Scientist: What surface of the Aspergillus calycin-like protein does this minibinder cover?

The target sequence is MSSLRLVSLSGVMDITDDEWLLPHEYATRMRSFPPVILGAPDRYTGYQSWVERMGGEIRVELNVTFNLTPGDQSVKVNYDTKLFEGISENTDDLDGRHIGSTIIDKDGAGEIKFTVKNTDEGGDKADIRMYVVNARFDQGASGPPAR

The 94-residue starting binder is SDIDELLEAIDNPEYPVFLSPGELDGKSWAMVNAVDRGGKLKAVPIPELTDEEAAEVRRLLAEFEAAESEEQERVAAELRRAARRLLRRERRRR

Predicted starting complex, target first:
Amino acid sequence: MSSLRLVSLSGVMDITDDEWLLPHEYATRMRSFPPVILGAPDRYTGYQSWVERMGGEIRVELNVTFNLTPGDQSVKVNYDTKLFEGISENTDDLDGRHIGSTIIDKDGAGEIKFTVKNTDEGGDKADIRMYVVNARFDQGASGPPAR
Amino acid sequence: SDIDELLEAIDNPEYPVFLSPGELDGKSWAMVNAVDRGGKLKAVPIPELTDEEAAEVRRLLAEFEAAESEEQERVAAELRRAARRLLRRERRRR
């Protein structure tokens, strides 16, 4: 019987809006999301969406999945980040994308750090630092019943 | 101990401290994490937050998410103080 995993995501997103002929704009977004509980036999996956908007023209959509690996103690983290820029923050004009994955070992933690840049225009970008923790959530490790 | 290591790590103002509140089966939890001076992420789960503790953490996070510039730095300092208090409470519980 495997112990449950308490998996959390937090992070900082630094967004730069490089306007043509205008001063650059910067925003820092910091988020801490509710932890998810993973564990056999029926809680193998978790999901977190992280969306930020800035300057009326920029939207960053970061989608993260958490999957227990074989052995049910490590967590694979898959992340897909999209940068949109257009005439509104609701634009579907995709200007940049970053996809990656990593594994966070049992009782471990990791920093995931990358930049998503506009590949077609100026210097718009999002610098992302995510922190993922895979801790024990172990109600069984509270031990034998209290005497 | 992992709590003592995290307490030392949160004294480094160069990196943010995160409090991730959540609920499971009607009980409030938080995860505290920070980066130490060697660049290694440290983290400790804090089970069974009181309603007061959970409300404070959620208020501070909402305030930080709404803040800009120097106000963000002030609220980050408050988050750091709250994290330290929670870690010391958890150390006493263990």

Colleague: It covers mostly beta strands, where small serines and glycines lie among hydrophobic side chains. All structures and binding effects described here come from computational prediction, not laboratory measurement.

Scientist: In the first round, how do phenylalanine 18 to valine, alanine 43 to tryptophan and glutamate 65 to glutamine affect the binder?

Colleague: It probably underperforms the start, which stays the current lead. Phe18, on the binder's first strand, originally covers target Ser10, Gly11, Val12, Met30 and Tyr131. Ala43 meets target Val133, and Glu65 target Arg31. The variant has no reliable placement, so I can only infer that valine covers too little or tryptophan crowds the interface.

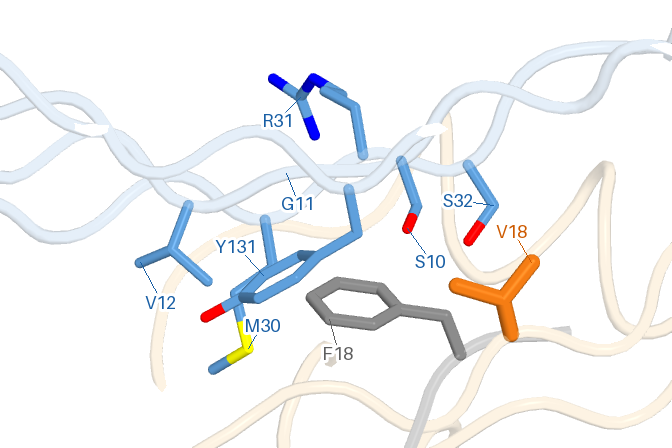
Phenylalanine 18 (gray) to valine (orange), with target residues including Ser10, Met30 and Tyr131 in blue. Here and below, any dashes link polar atoms that lie close in one sampled model; the discussion ignores those that don't recur across predictions.

Scientist: What is the expected outcome of phenylalanine 18 to methionine with leucine 61 to valine?

Colleague: Binding is likely much impaired. Leu61, on the binder's second helix, normally rests against target Ser32, but the new contacts are uncertain. Methionine lacks a flat ring, and valine is shorter than leucine and less suited to helices; either could matter.

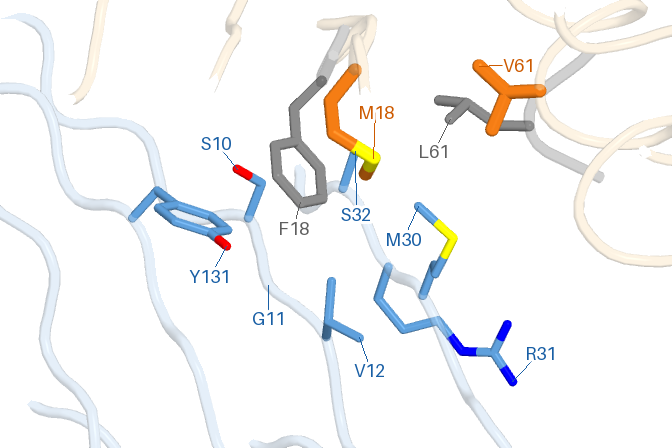
Phenylalanine 18 to methionine and leucine 61 to valine, with target Met30, Ser32 and Tyr131.

Scientist: Should I expect leucine 19 to alanine, glutamate 65 to glutamine and glutamine 72 to methionine to change binding?

Colleague: Yes, much for the worse, by prediction. Binder Leu19 hydrogen-bonds through its backbone to target Ser32, while Gln72 only grazes target Thr28. Alanine could keep that bond, so perhaps leucine's side chain steadies the strand. Without a dependable pose, the cause stays open.

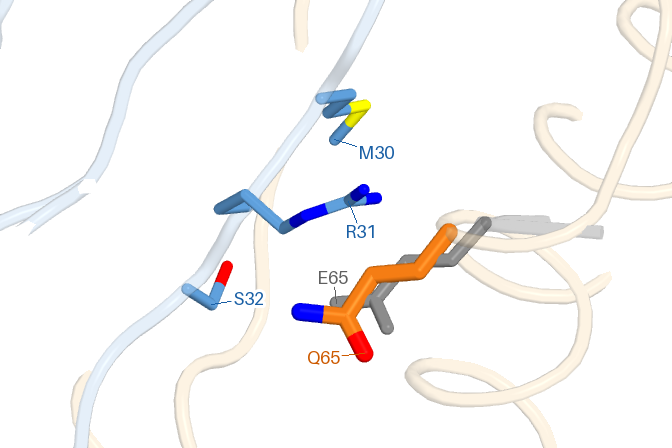
Glutamate 65 to glutamine, overlaid on the earlier pose beside target Met30, Arg31 and Ser32.

Scientist: Do phenylalanine 18 to asparagine, tryptophan 29 to methionine and glutamate 65 to aspartate make a weaker binder?

Colleague: Yes, a far weaker one is predicted, with no clear docking position. Trp29, on the binder's second strand, ordinarily contacts target Leu6 and Phe137. Removing both aromatic side chains plausibly sacrifices buried hydrophobic surface.

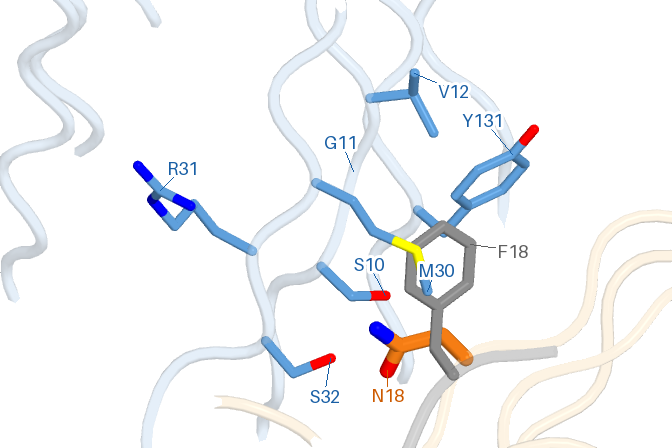
Phenylalanine 18 to asparagine, overlaid on the earlier pose near target Val12, Met30 and Tyr131.

Scientist: Does pairing phenylalanine 18 to tyrosine with leucine 41 to tyrosine favor or disfavor binding?

Colleague: It strongly disfavors modelled binding. Leu41, on the binder's third strand, fits against target Ala109, Gly110 and Tyr131. The new arrangement is unresolved, but both tyrosines might struggle to fit their hydroxyls around that same target Tyr131.

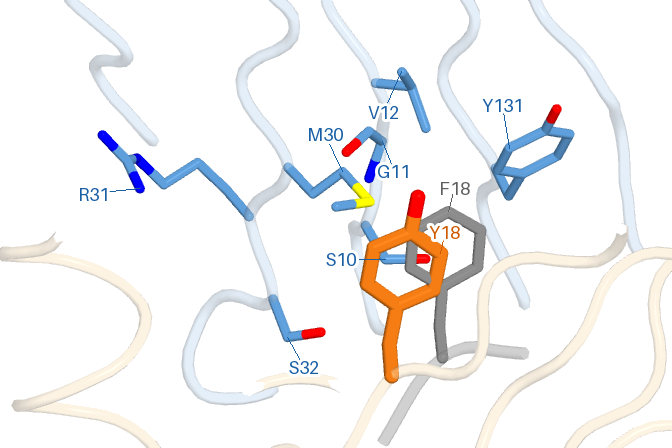
Phenylalanine 18 to tyrosine, with target Ser10, Gly11 and Tyr131.

Scientist: Do asparagine 33 to aspartate, leucine 41 to valine and alanine 43 to leucine bring stronger binding?

Colleague: No, predicted binding weakens sharply, and the start remains the current lead. Its Asn33 hydrogen-bonds to target Ser10. Aspartate's side chain cannot donate such a bond, valine shortens the reach at 41, and leucine may crowd target Val133. These are guesses, since no trustworthy pose emerges.

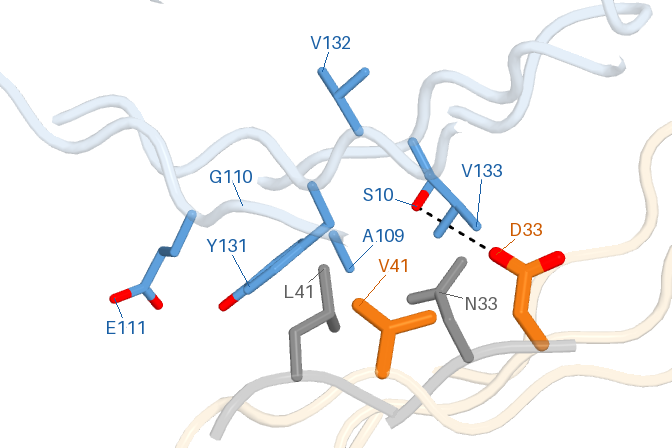
Leucine 41 to valine and asparagine 33 to aspartate, with target Ser10, Ala109 and Tyr131.

Scientist: How does the binder fare with leucine 24 to phenylalanine, tryptophan 29 to phenylalanine and methionine 31 to valine?

Colleague: It probably outperforms the start, and becomes the current lead. Binder Phe24 keeps leucine's contacts with target Ile37 and Phe137 and adds Leu4, Arg43 and Gln139. Phe29 trades target Leu6 for Pro35, while Val31 gives up target Ser8 and Val133 and also reaches Pro35. Binder Ser20 gains a hydrogen bond to the backbone of target Phe33. Broader coverage by Phe24 may help, though no substitution is isolated.

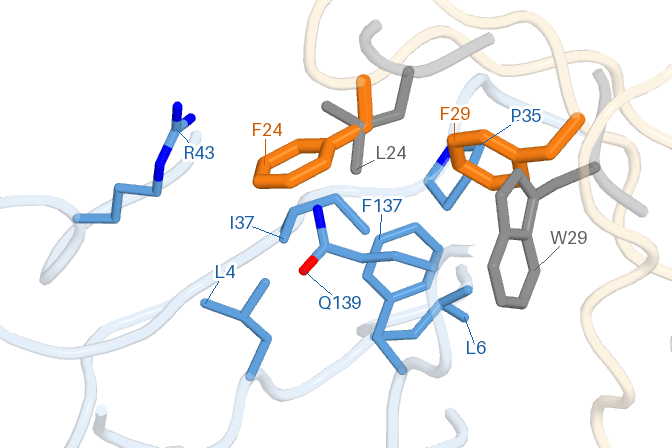
Leucine 24 and tryptophan 29 each to phenylalanine, with target Leu4, Pro35, Ile37 and Phe137.

Scientist: What do you expect from valine 31 to methionine, asparagine 33 to lysine and arginine 88 to glutamate?

Colleague: Binding is likely much improved, and all three carry forward. The restored Met31 regains target Ser8 and leaves Pro35. Where Asn33 bonded to target Ser8 in the previous lead, Lys33 hydrogen-bonds to Ser8 and Ser10 and lies against target Val133. Its long hydrocarbon stem and polar tip seem suited to that mixed surface, although credit cannot be divided. Binder position 88 has no lasting target contact either way.

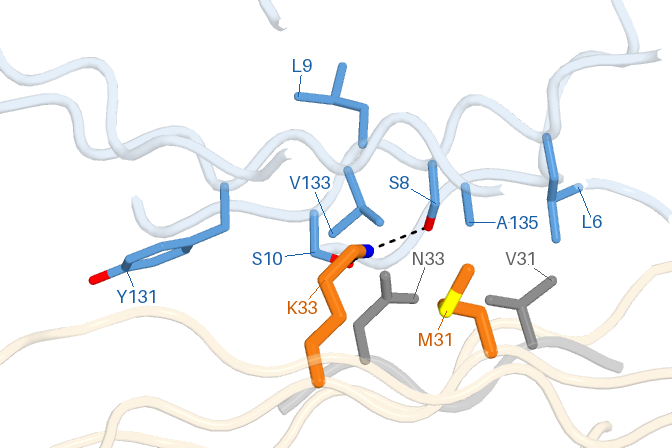
Asparagine 33 to lysine and valine 31 to methionine, with target Leu6, Ser8, Ser10 and Val133.

Scientist: Would phenylalanine 18 to serine, serine 28 to leucine and lysine 33 to leucine leave binding intact?

Colleague: No, the predicted change is much for the worse, leaving the pose uncertain. Serine removes the ring over target Gly11 and Tyr131, and Leu33 cannot hydrogen-bond to the target serines through its side chain. Binder Ser28 has no stable contact to lose.

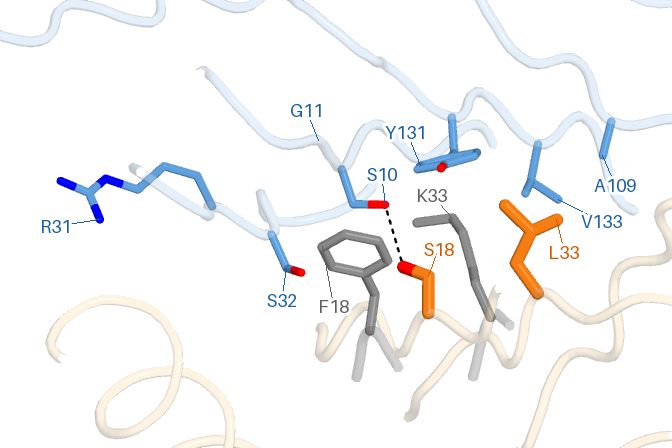
Lysine 33 to leucine and phenylalanine 18 to serine, with target Ser10, Tyr131 and Val133.

Scientist: I wonder whether proline 47 to leucine, leucine 61 to alanine and glutamate 65 to isoleucine weaken the binder.

Colleague: Yes, greatly, in the prediction. Ala61 no longer reaches target Ser32. Ile65 keeps the contacts with target Arg31 but loses glutamate's hydrogen bond to the Ser32 backbone. Leu47, in a binder loop, newly touches target Phe137, apparently without compensating.

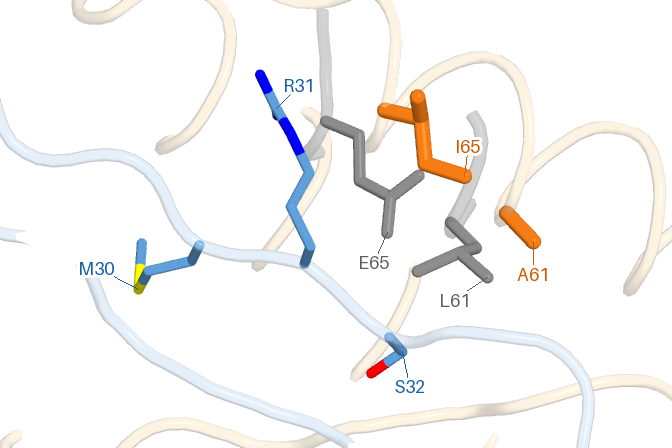
Glutamate 65 to isoleucine and leucine 61 to alanine, with target Arg31 and Ser32.

Scientist: Is binding favored by lysine 27 to alanine, valine 35 to alanine and phenylalanine 64 to asparagine?

Colleague: It is predicted to be heavily disfavored. Ala27 loses a glancing contact with target Gln139, and Ala35 loses target Tyr131. Asn64 exchanges packing against target Met30 for hydrogen bonds with Met30 and Arg31, which may be a poor replacement for hydrophobic contact.

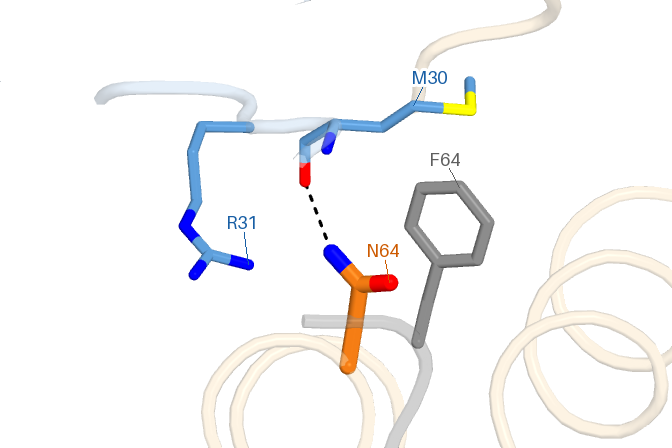
Phenylalanine 64 to asparagine, with target Met30 and Arg31.

Scientist: Does stronger binding result from serine 20 to isoleucine, leucine 41 to serine and phenylalanine 64 to leucine?

Colleague: No, computed binding falls steeply, with no convincing placement. Binder Ser20 hydrogen-bonds to target Ser10 and touches Pro35; isoleucine adds bulk and removes the hydroxyl. Ser41 probably also leaves target Ala109, Tyr131 and Val133 less covered.

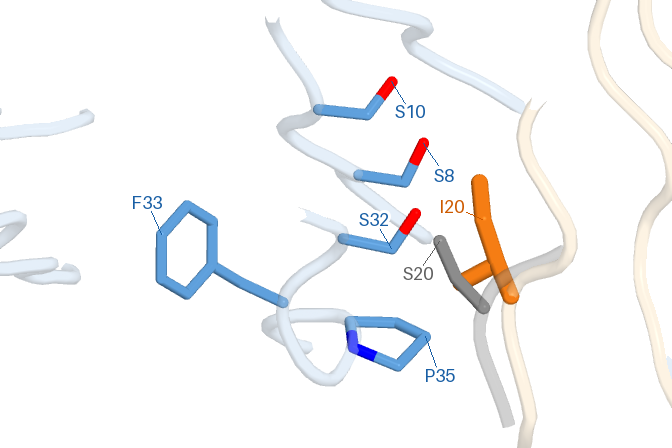
Serine 20 to isoleucine, with target Ser10, Phe33 and Pro35.

Scientist: How does a round with phenylalanine 24 to tyrosine, lysine 33 to leucine and proline 47 to leucine compare?

Colleague: It probably underperforms the current lead. Tyr24 retains target Leu4, Ile37 and Phe137 and adds Gln139, and Leu47 again meets Phe137. Leu33 shifts to target Tyr131, abandoning Val133 and the bonds to Ser8 and Ser10. I suspect that loss, although Leu47 also appears in an earlier setback.

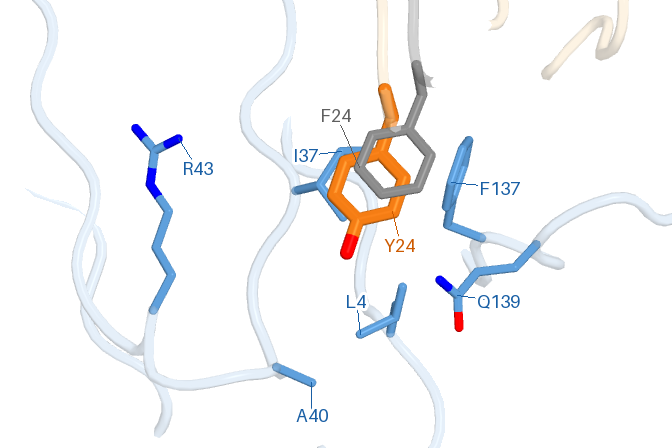
Phenylalanine 24 to tyrosine, with target Leu4, Ile37, Phe137 and Gln139.

Scientist: What is the outlook for alanine 43 to tryptophan, proline 47 to arginine and phenylalanine 64 to tyrosine?

Colleague: Binding is likely severely impaired, and the new contacts cannot be assigned. Each round enlarging binder Ala43 has lost ground, suggesting little room against target Val133, but other substitutions always accompany it. Here they add a loop charge and a hydroxyl near target Met30.

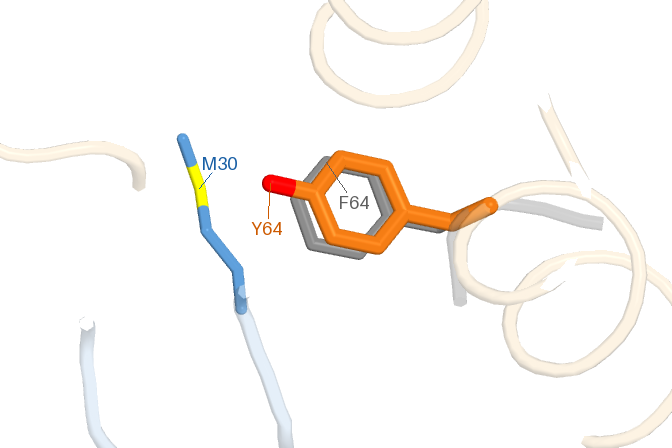
Phenylalanine 64 to tyrosine, overlaid on the earlier pose beside target Met30.

Scientist: Should methionine 31 to arginine, glutamate 65 to glycine and glutamate 68 to aspartate preserve binding or alter it?

Colleague: They are expected to make it far worse. With no credible pose, I infer that Arg31 of the binder brings charge against target Leu6, or that glycine loosens the second helix. Binder Glu68 only skims target Arg29 beforehand.

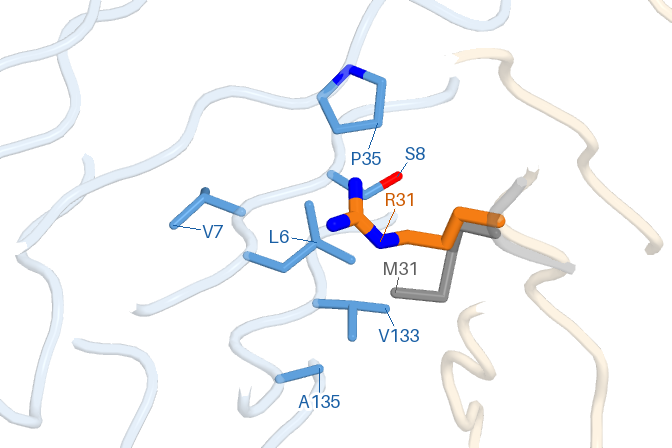
Methionine 31 to arginine, overlaid on the earlier pose near target Leu6, Ser8 and Val133.

Scientist: Do proline 16 to leucine and lysine 27 to arginine favor or disfavor binding?

Colleague: They strongly favor predicted binding, and both join the current lead. Leu16 brushes target Val12 and Met30, as proline does, plus Arg129. Arg27, like lysine, hardly reaches target Gln139. Elsewhere, binder Phe18 regains target Met30 and Lys33 settles against target Ser10. These small shifts don't explain so large a gain; removing proline might let the first strand sit better.

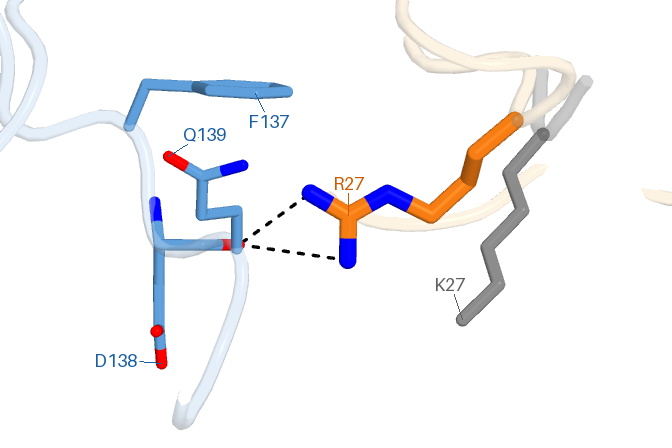
Lysine 27 to arginine, with target Phe137, Asp138 and Gln139.

Scientist: Do proline 21 to glutamine and glutamate 65 to asparagine strengthen binding?

Colleague: No, predicted binding roughly matches the current lead, so neither is kept. Binder position 21 stays at the fringe of target Pro34 and Pro35. Asn65 preserves glutamate's contacts with target Arg31 and the Ser32 backbone, suggesting that negative charge is dispensable there.

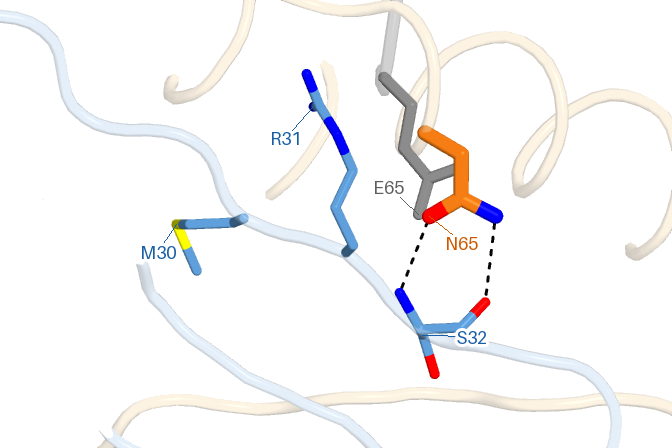
Glutamate 65 to asparagine, with target Met30, Arg31 and Ser32.

Scientist: Which design comes out best overall?

Colleague: The one carrying Leu16, Phe24, Arg27, Phe29, Lys33 and Glu88. It is predicted to bind far better than the start, with a confidently modelled interface.

Its sequence is SDIDELLEAIDNPEYLVFLSPGEFDGRSFAMVKAVDRGGKLKAVPIPELTDEEAAEVRRLLAEFEAAESEEQERVAAELRRAARRLLERERRRR

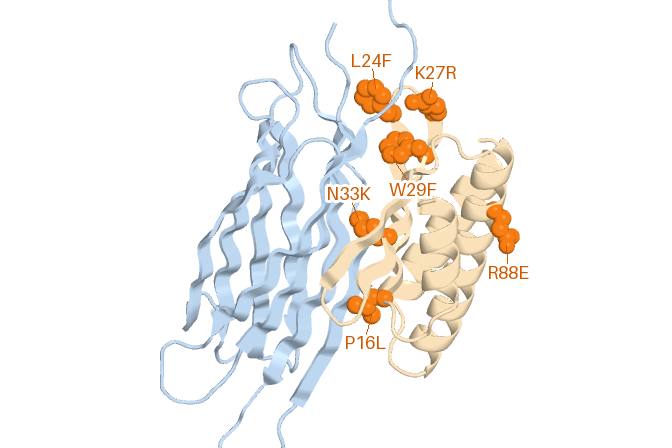
The final complex, with the target pale blue, the binder pale orange and side chains differing from the start as orange spheres.

Scientist: So what does this target want from a binder?

Colleague: The predictions favor hydrophobic strands with hydrogen bonding toward the target's serines. Binder Phe18 covers target Gly11, Val12, Met30 and Tyr131, while Phe24 and Phe29 gather around target Ile37 and Phe137. Met31 meets target Leu6, Val35 and Leu41 meet target Tyr131, and small Ala43 faces target Val133. Long Lys33 and compact Ser20 supply the bonds to the serines. On the binder's second helix, the preference is for hydrophobic Leu61 and Phe64, with glutamate or asparagine at 65 bonding to the backbone of target Ser32. Leu16 and Arg27 are favored as a pair at the edges.

The predictions argue against replacing binder Phe18, Leu41 or Phe64, enlarging Ala43, putting arginine at 31, or removing side-chain hydrogen bonding at 20, 33 or 65. Because every round combines substitutions, each of these preferences remains an inference.